# Fitting a nanobody to an anti-sigma factor antagonist

A phenylalanine in a strand of the target offers a binder both a backbone to hydrogen-bond with and a ring to lean against. The target is an anti-sigma factor antagonist from Actinomycetes, and the binder is a nanobody. All structures and binding effects here are computed rather than measured, and may be mistaken.

Target sequence: MSPLNIVTQNTSTGPVLQIVGDLDYFTAPELRESASELTLRTGQLLVMDLAGLEFCDSSGINALLGVRSVARAHSADTALAAVPANLLRILRIAGLDHVFTFLPHA

Starting nanobody: QVQLQESGGGLVQAGGSLRLSCAASERTSSIRVVGWFRQAPGREREFLAQIYLKYGITYYAESVKDRTTISRDNAKNTVYLEMNNLNADDTGIYFCAAGRGYPLRGPDDYDYWGQGTQVTVSS

Numbering runs sequentially along each chain, not by an antibody scheme. Every swap is in the binder, and each mutant is compared with the working design, the best so far.

## The flanks of the site

Tyr55 in CDR2 rests on target Leu45 and hydrogen-bonds to target Asp77, while Arg105 in CDR3 lies against target Pro104. How do Tyr55 to His and Arg105 to Glu together change binding?

Prediction: They boost it, and both join the working design. The new residues keep those contacts, His55 adds a hydrogen bond to the target's Gly43 backbone, and binder Tyr102 now meets target Phe102. These additions may help, but neither swap can be credited alone.

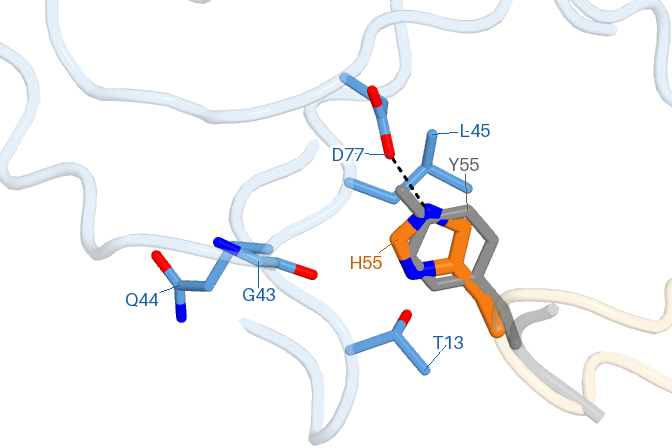
Tyr55 to His, with the old side chain gray, the new one orange, and target residues including Gly43, Leu45 and Asp77 blue. The close-ups each come from a single predicted structure, whose polar contacts are dashed; the description keeps to bonds found in a majority of the models.

Arg100 in CDR3 grazes target Asp97 and His98. Does Arg100 to Trp undermine the working design?

Prediction: Yes, it does, so arginine stays. Tryptophan lies against both residues and hydrogen-bonds to the target's Asp97 backbone, gains that leave the setback unexplained.

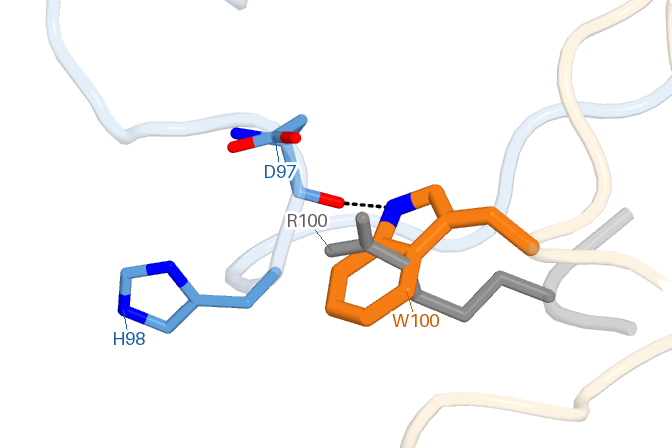
Arg100 to Trp beside target Asp97 and His98.

Ile57 in CDR2 just reaches target Thr13, Leu45 and Leu103. How does Ile57 to Lys alter the interaction?

Prediction: The interaction is diminished, and isoleucine remains. Lysine makes fuller contact with both leucines, but placing a charge beside such oily side chains probably carries a cost.

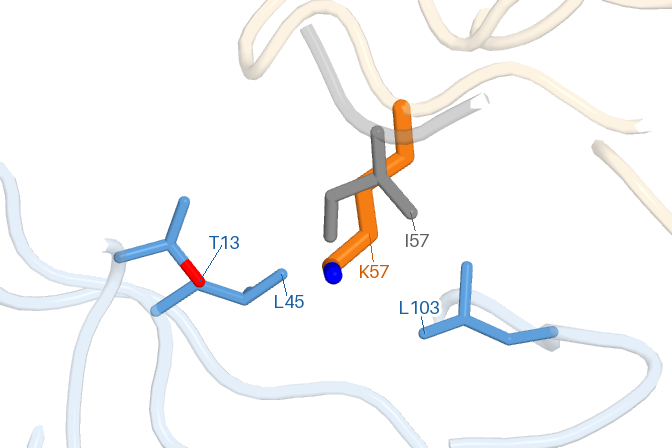
Ile57 to Lys near target Thr13, Leu45 and Leu103.

## Around the target's Phe102 strand and tail

In CDR3, Gly101 brushes target Phe102, and Pro103 sits against target Leu88 and Phe102. Do Gly101 to Ser and Pro103 to Ala together strengthen or weaken the complex?

Prediction: They weaken it, and the pair is dropped. Ser101 skims target Asp97, His98, Phe100 and Phe102, while Ala103 only grazes target Phe102 and Pro104. Binder Tyr102 loses its hydrogen bond to target Asp97, suggesting a shifted loop.

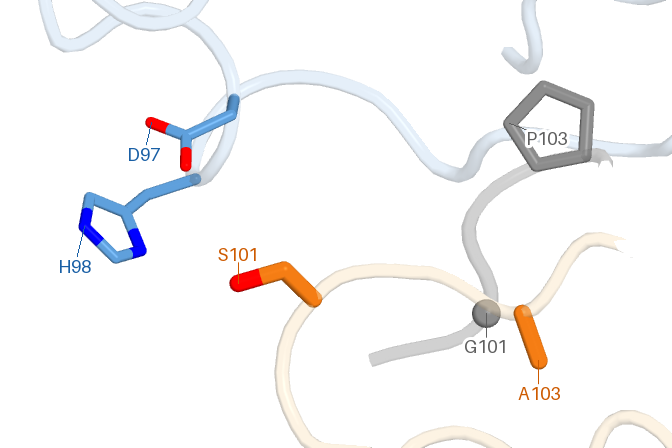
Gly101 to Ser and Pro103 to Ala near target Asp97 and His98, with the old binder overlaid on the new pose.

Binder Ile57 lightly contacts target Thr13, Leu45 and Leu103. Its CDR2 neighbor Tyr59 lies across target Leu103, Pro104 and His105, hydrogen-bonding to that histidine's backbone. What do Ile57 to Pro and Tyr59 to Leu do to binding?

Prediction: They erode it severely, and neither is kept. No reliable bound arrangement emerges. Proline may distort the backbone, and leucine lacks tyrosine's ring and hydroxyl, so either could be responsible.

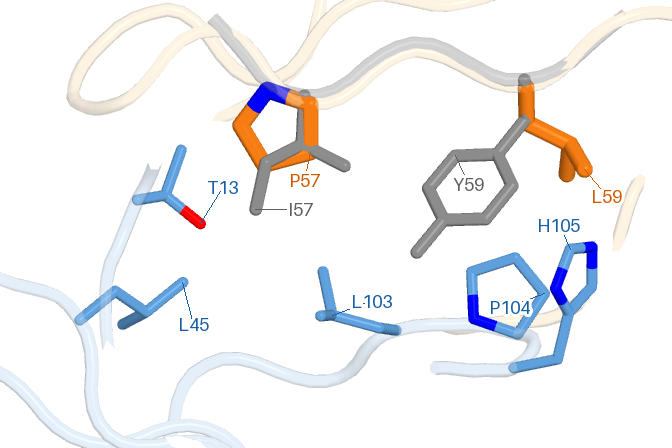
Ile57 to Pro and Tyr59 to Leu, overlaid on the earlier pose near target Leu45, Leu103, Pro104 and His105.

Arg32 in CDR1 hydrogen-bonds to the target backbone at His98 and Phe100, while binder Tyr59 covers target Leu103 through His105. Do Arg32 to Gln and Tyr59 to Trp undercut the working design?

Prediction: Yes, badly, and both are discarded. The binder cannot be placed with confidence. Glutamine may be too short or tryptophan too bulky, but their effects cannot be separated.

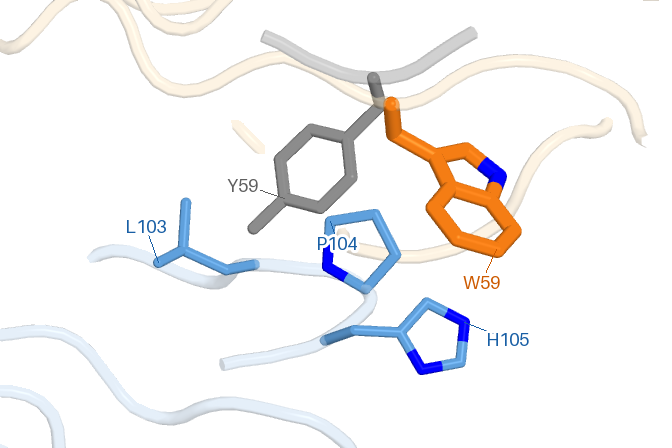
Tyr59 to Trp with target Leu103, Pro104 and His105.

How does Tyr59 to Ile alone, replacing the ring that spans target Leu103 through His105, affect the interaction?

Prediction: The interaction is greatly diminished, so tyrosine stays. The modelled complex is too uncertain to show contacts. This lone swap suggests that hydrophobicity is not enough here, and that tyrosine's shape, its hydrogen bond or both matter.

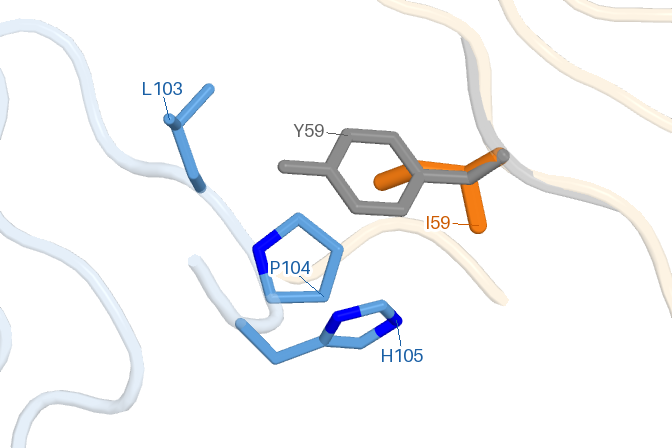
Tyr59 to Ile, overlaid on the earlier pose beside target Leu103, Pro104 and His105.

## The target's Asp77

Lys54 in CDR2 forms a salt bridge with target Asp77. Does Lys54 to His tighten or loosen the complex?

Prediction: It loosens it greatly, and lysine is retained. No dependable placement is found. Histidine is shorter and mostly uncharged at neutral pH, so it probably cannot sustain the bridge.

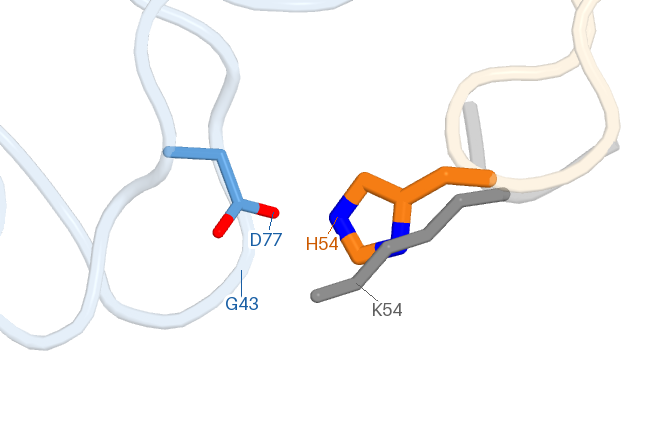
Lys54 to His, overlaid on the earlier pose near target Gly43 and Asp77.

## The CDR3 loop

Binder Gly101 makes only glancing contact with target Phe102. How does Gly101 to Ala change binding?

Prediction: It erodes binding, so glycine stays. Alanine touches the same residue just as lightly, and binder Arg32 loses its hydrogen bond to the target's His98 backbone. The loop may prefer a backbone shape that comes most easily to glycine.

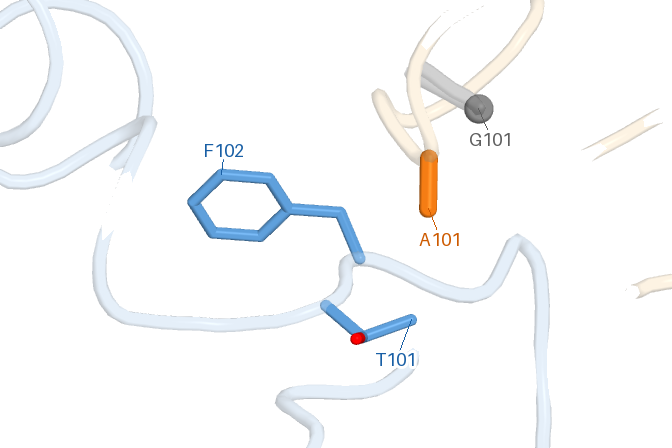
Gly101 to Ala beside target Thr101 and Phe102.

Binder Pro103 leans on target Leu88 and Phe102. Does Pro103 to Ala, by itself, undermine what the working design does well?

Prediction: No, it builds on it, and the swap is carried forward. Alanine nestles against target Phe102, Leu103 and Pro104, perhaps because removing proline's ring lets the loop settle along the strand. Binder Arg32 loses its bond to target His98 here too, so that bond seems dispensable. In hindsight, Ser101 probably hampers the earlier pair, alone or in combination.

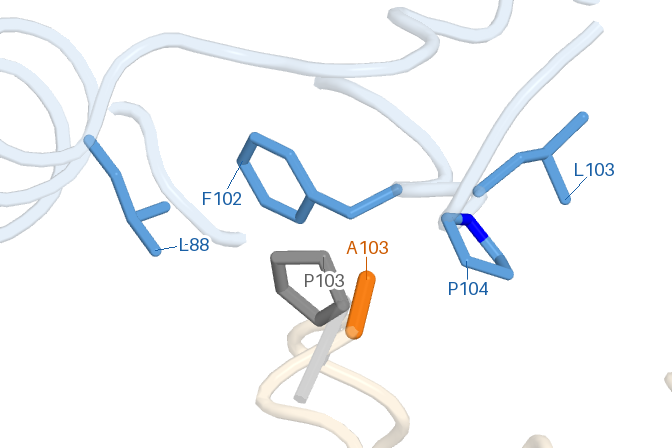
Pro103 to Ala among target Leu88, Phe102, Leu103 and Pro104.

Binder Tyr102 rests against target Arg92, Asp97 and Phe102 and hydrogen-bonds to that aspartate, while binder Leu104 brushes target Leu88. How do Tyr102 to Ala and Leu104 to Gly alter the interaction?

Prediction: It is sharply diminished, and the pair is set aside. The mutant has no trustworthy position on the target. Removing both large side chains plausibly strips CDR3 of much of its contact surface.

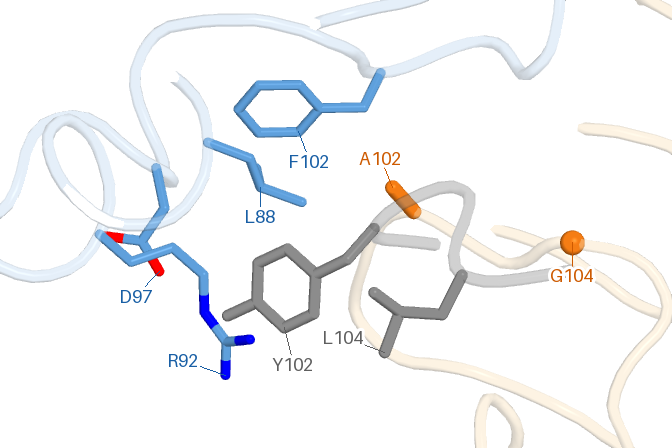
Tyr102 to Ala and Leu104 to Gly, overlaid on the earlier pose with target Leu88, Arg92, Asp97 and Phe102.

Does Leu104 to Gly alone, removing the side chain that brushes target Leu88, strengthen or weaken the complex?

Prediction: It weakens it greatly, so leucine stays. Glycine makes no lasting target contact, binder Tyr102 lets go of target Asp97, and binder Ala103 loses its packing against target Phe102. Leucine may therefore brace the loop for its neighbors.

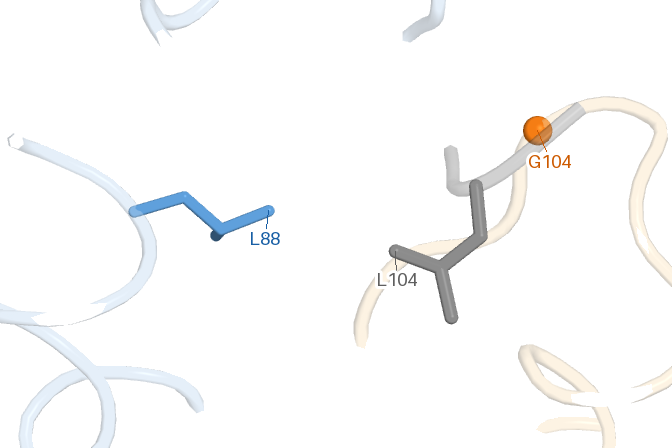
Leu104 to Gly beside target Leu88.

Binder Gly101 and Leu104 lightly touch target Phe102 and Leu88, respectively. What happens to binding with Gly101 to Ser plus Leu104 to Gly?

Prediction: It falls steeply, and neither swap is kept. Ser101 grazes target Asp97, and Gly104 finds no stable partner. Binder Tyr102 again releases target Asp97, and binder His55 loses its packing against target Asp77. Serine apparently cannot make up for the missing leucine.

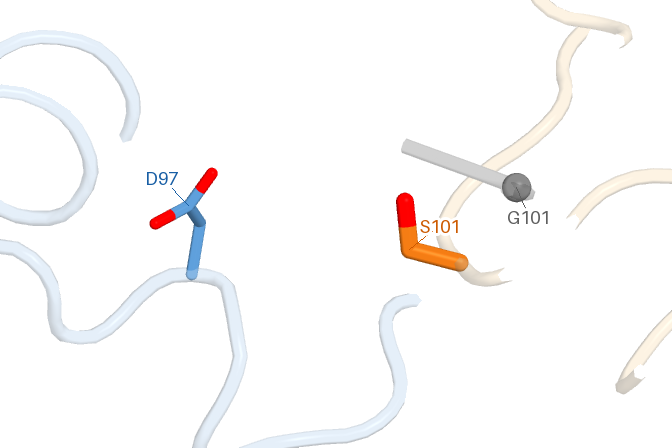
Gly101 to Ser beside target Asp97.

Binder Gly99 and Arg100 have no consistent target contact in the current working design. Do Gly99 to Asp and Arg100 to Trp undermine it?

Prediction: Yes, severely, and both are dropped. Neither new residue engages the target, and binder Ala103 loses its hold on target Phe102, Leu103 and Pro104. Binder Leu104 and Glu105 meet that proline instead, while binder His55 regains its bond to the target's Gly43 backbone. The pattern suggests a rearranged CDR3.

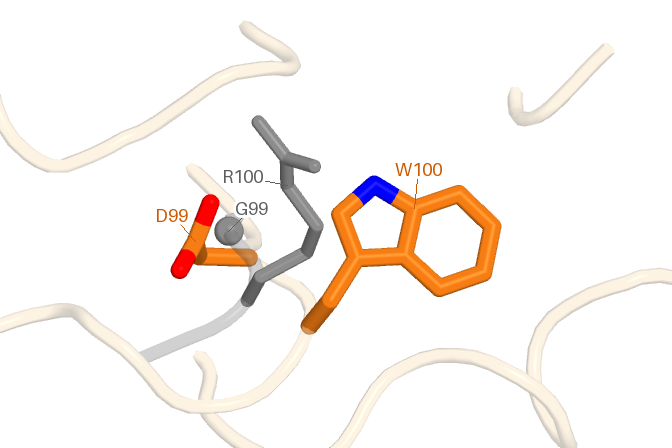
Gly99 to Asp and Arg100 to Trp, with no target residue close enough to draw.

## The center and periphery of the interface

Tyr52 in CDR2 lies along target Thr101 through Pro104 and hydrogen-bonds to the target's Phe102 backbone. How does Tyr52 to Ile alter the interaction?

Prediction: The interaction is much diminished, and tyrosine remains. The bound structure is uncertain, but short, branched isoleucine probably cannot reproduce the ring's broad contact or the hydrogen bond.

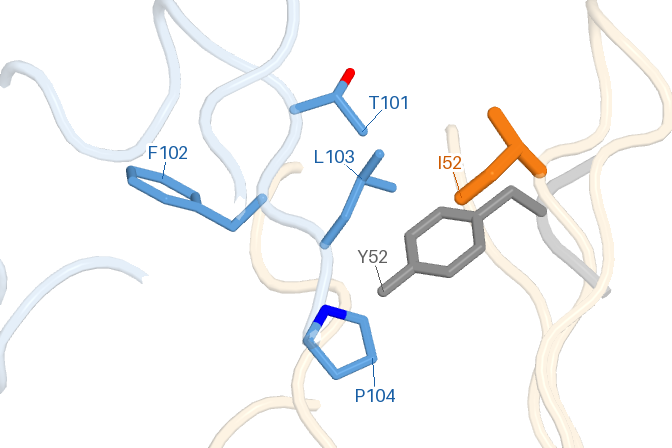
Tyr52 to Ile with target Thr101, Phe102, Leu103 and Pro104.

Asp111, late in CDR3, makes no sustained contact with the target. Does Asp111 to Leu strengthen or weaken the complex?

Prediction: It strengthens it, and the swap is kept. Leucine has no steady partner on the target either, so direct contacts do not explain the gain.

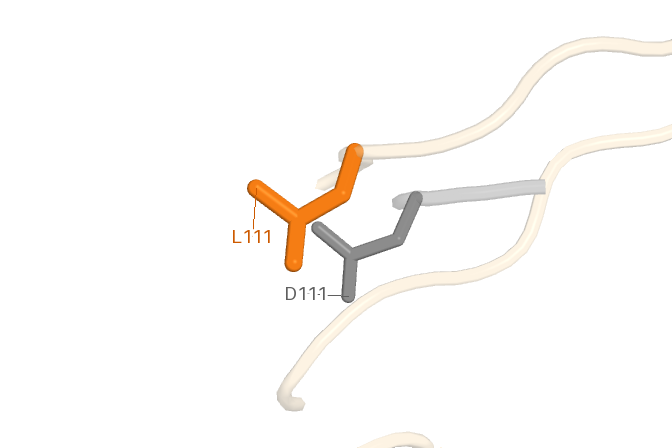
Asp111 to Leu, with no target residue near enough to show.

## The whole interface

The best design overall combines Tyr55 to His, Pro103 to Ala, Arg105 to Glu and Asp111 to Leu. It is predicted to bind far better than the starting nanobody, with a confidently modelled interface.

Final nanobody: QVQLQESGGGLVQAGGSLRLSCAASERTSSIRVVGWFRQAPGREREFLAQIYLKHGITYYAESVKDRTTISRDNAKNTVYLEMNNLNADDTGIYFCAAGRGYALEGPDDYLYWGQGTQVTVSS

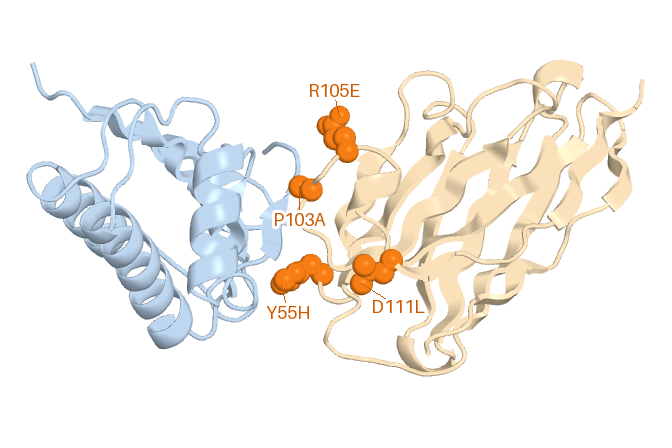
The final complex, with the target pale blue, the binder pale orange, and side chains that differ from the start as orange spheres.

The predictions favor a binder that covers the target's Phe102 strand and tail with Tyr52 and Tyr59, each combining aromatic packing with a hydrogen bond to the target backbone, and with nonpolar Ile57 alongside. At target Asp77, they favor a long, positive Lys54 and a hydrogen-bonding His55. Target Asp97 takes hydrogen bonds from binder Tyr102 and, through its backbone, from binder Arg32.

Within CDR3, they favor glycine at 101, a small alanine at 103, and leucines at 104 and 111, although those leucines make little or no target contact. They argue against aliphatic replacements for binder Tyr52 or Tyr59, losing the charge at 54, lysine at 57, tryptophan at 100, alanine or serine at 101, and glycine at 104.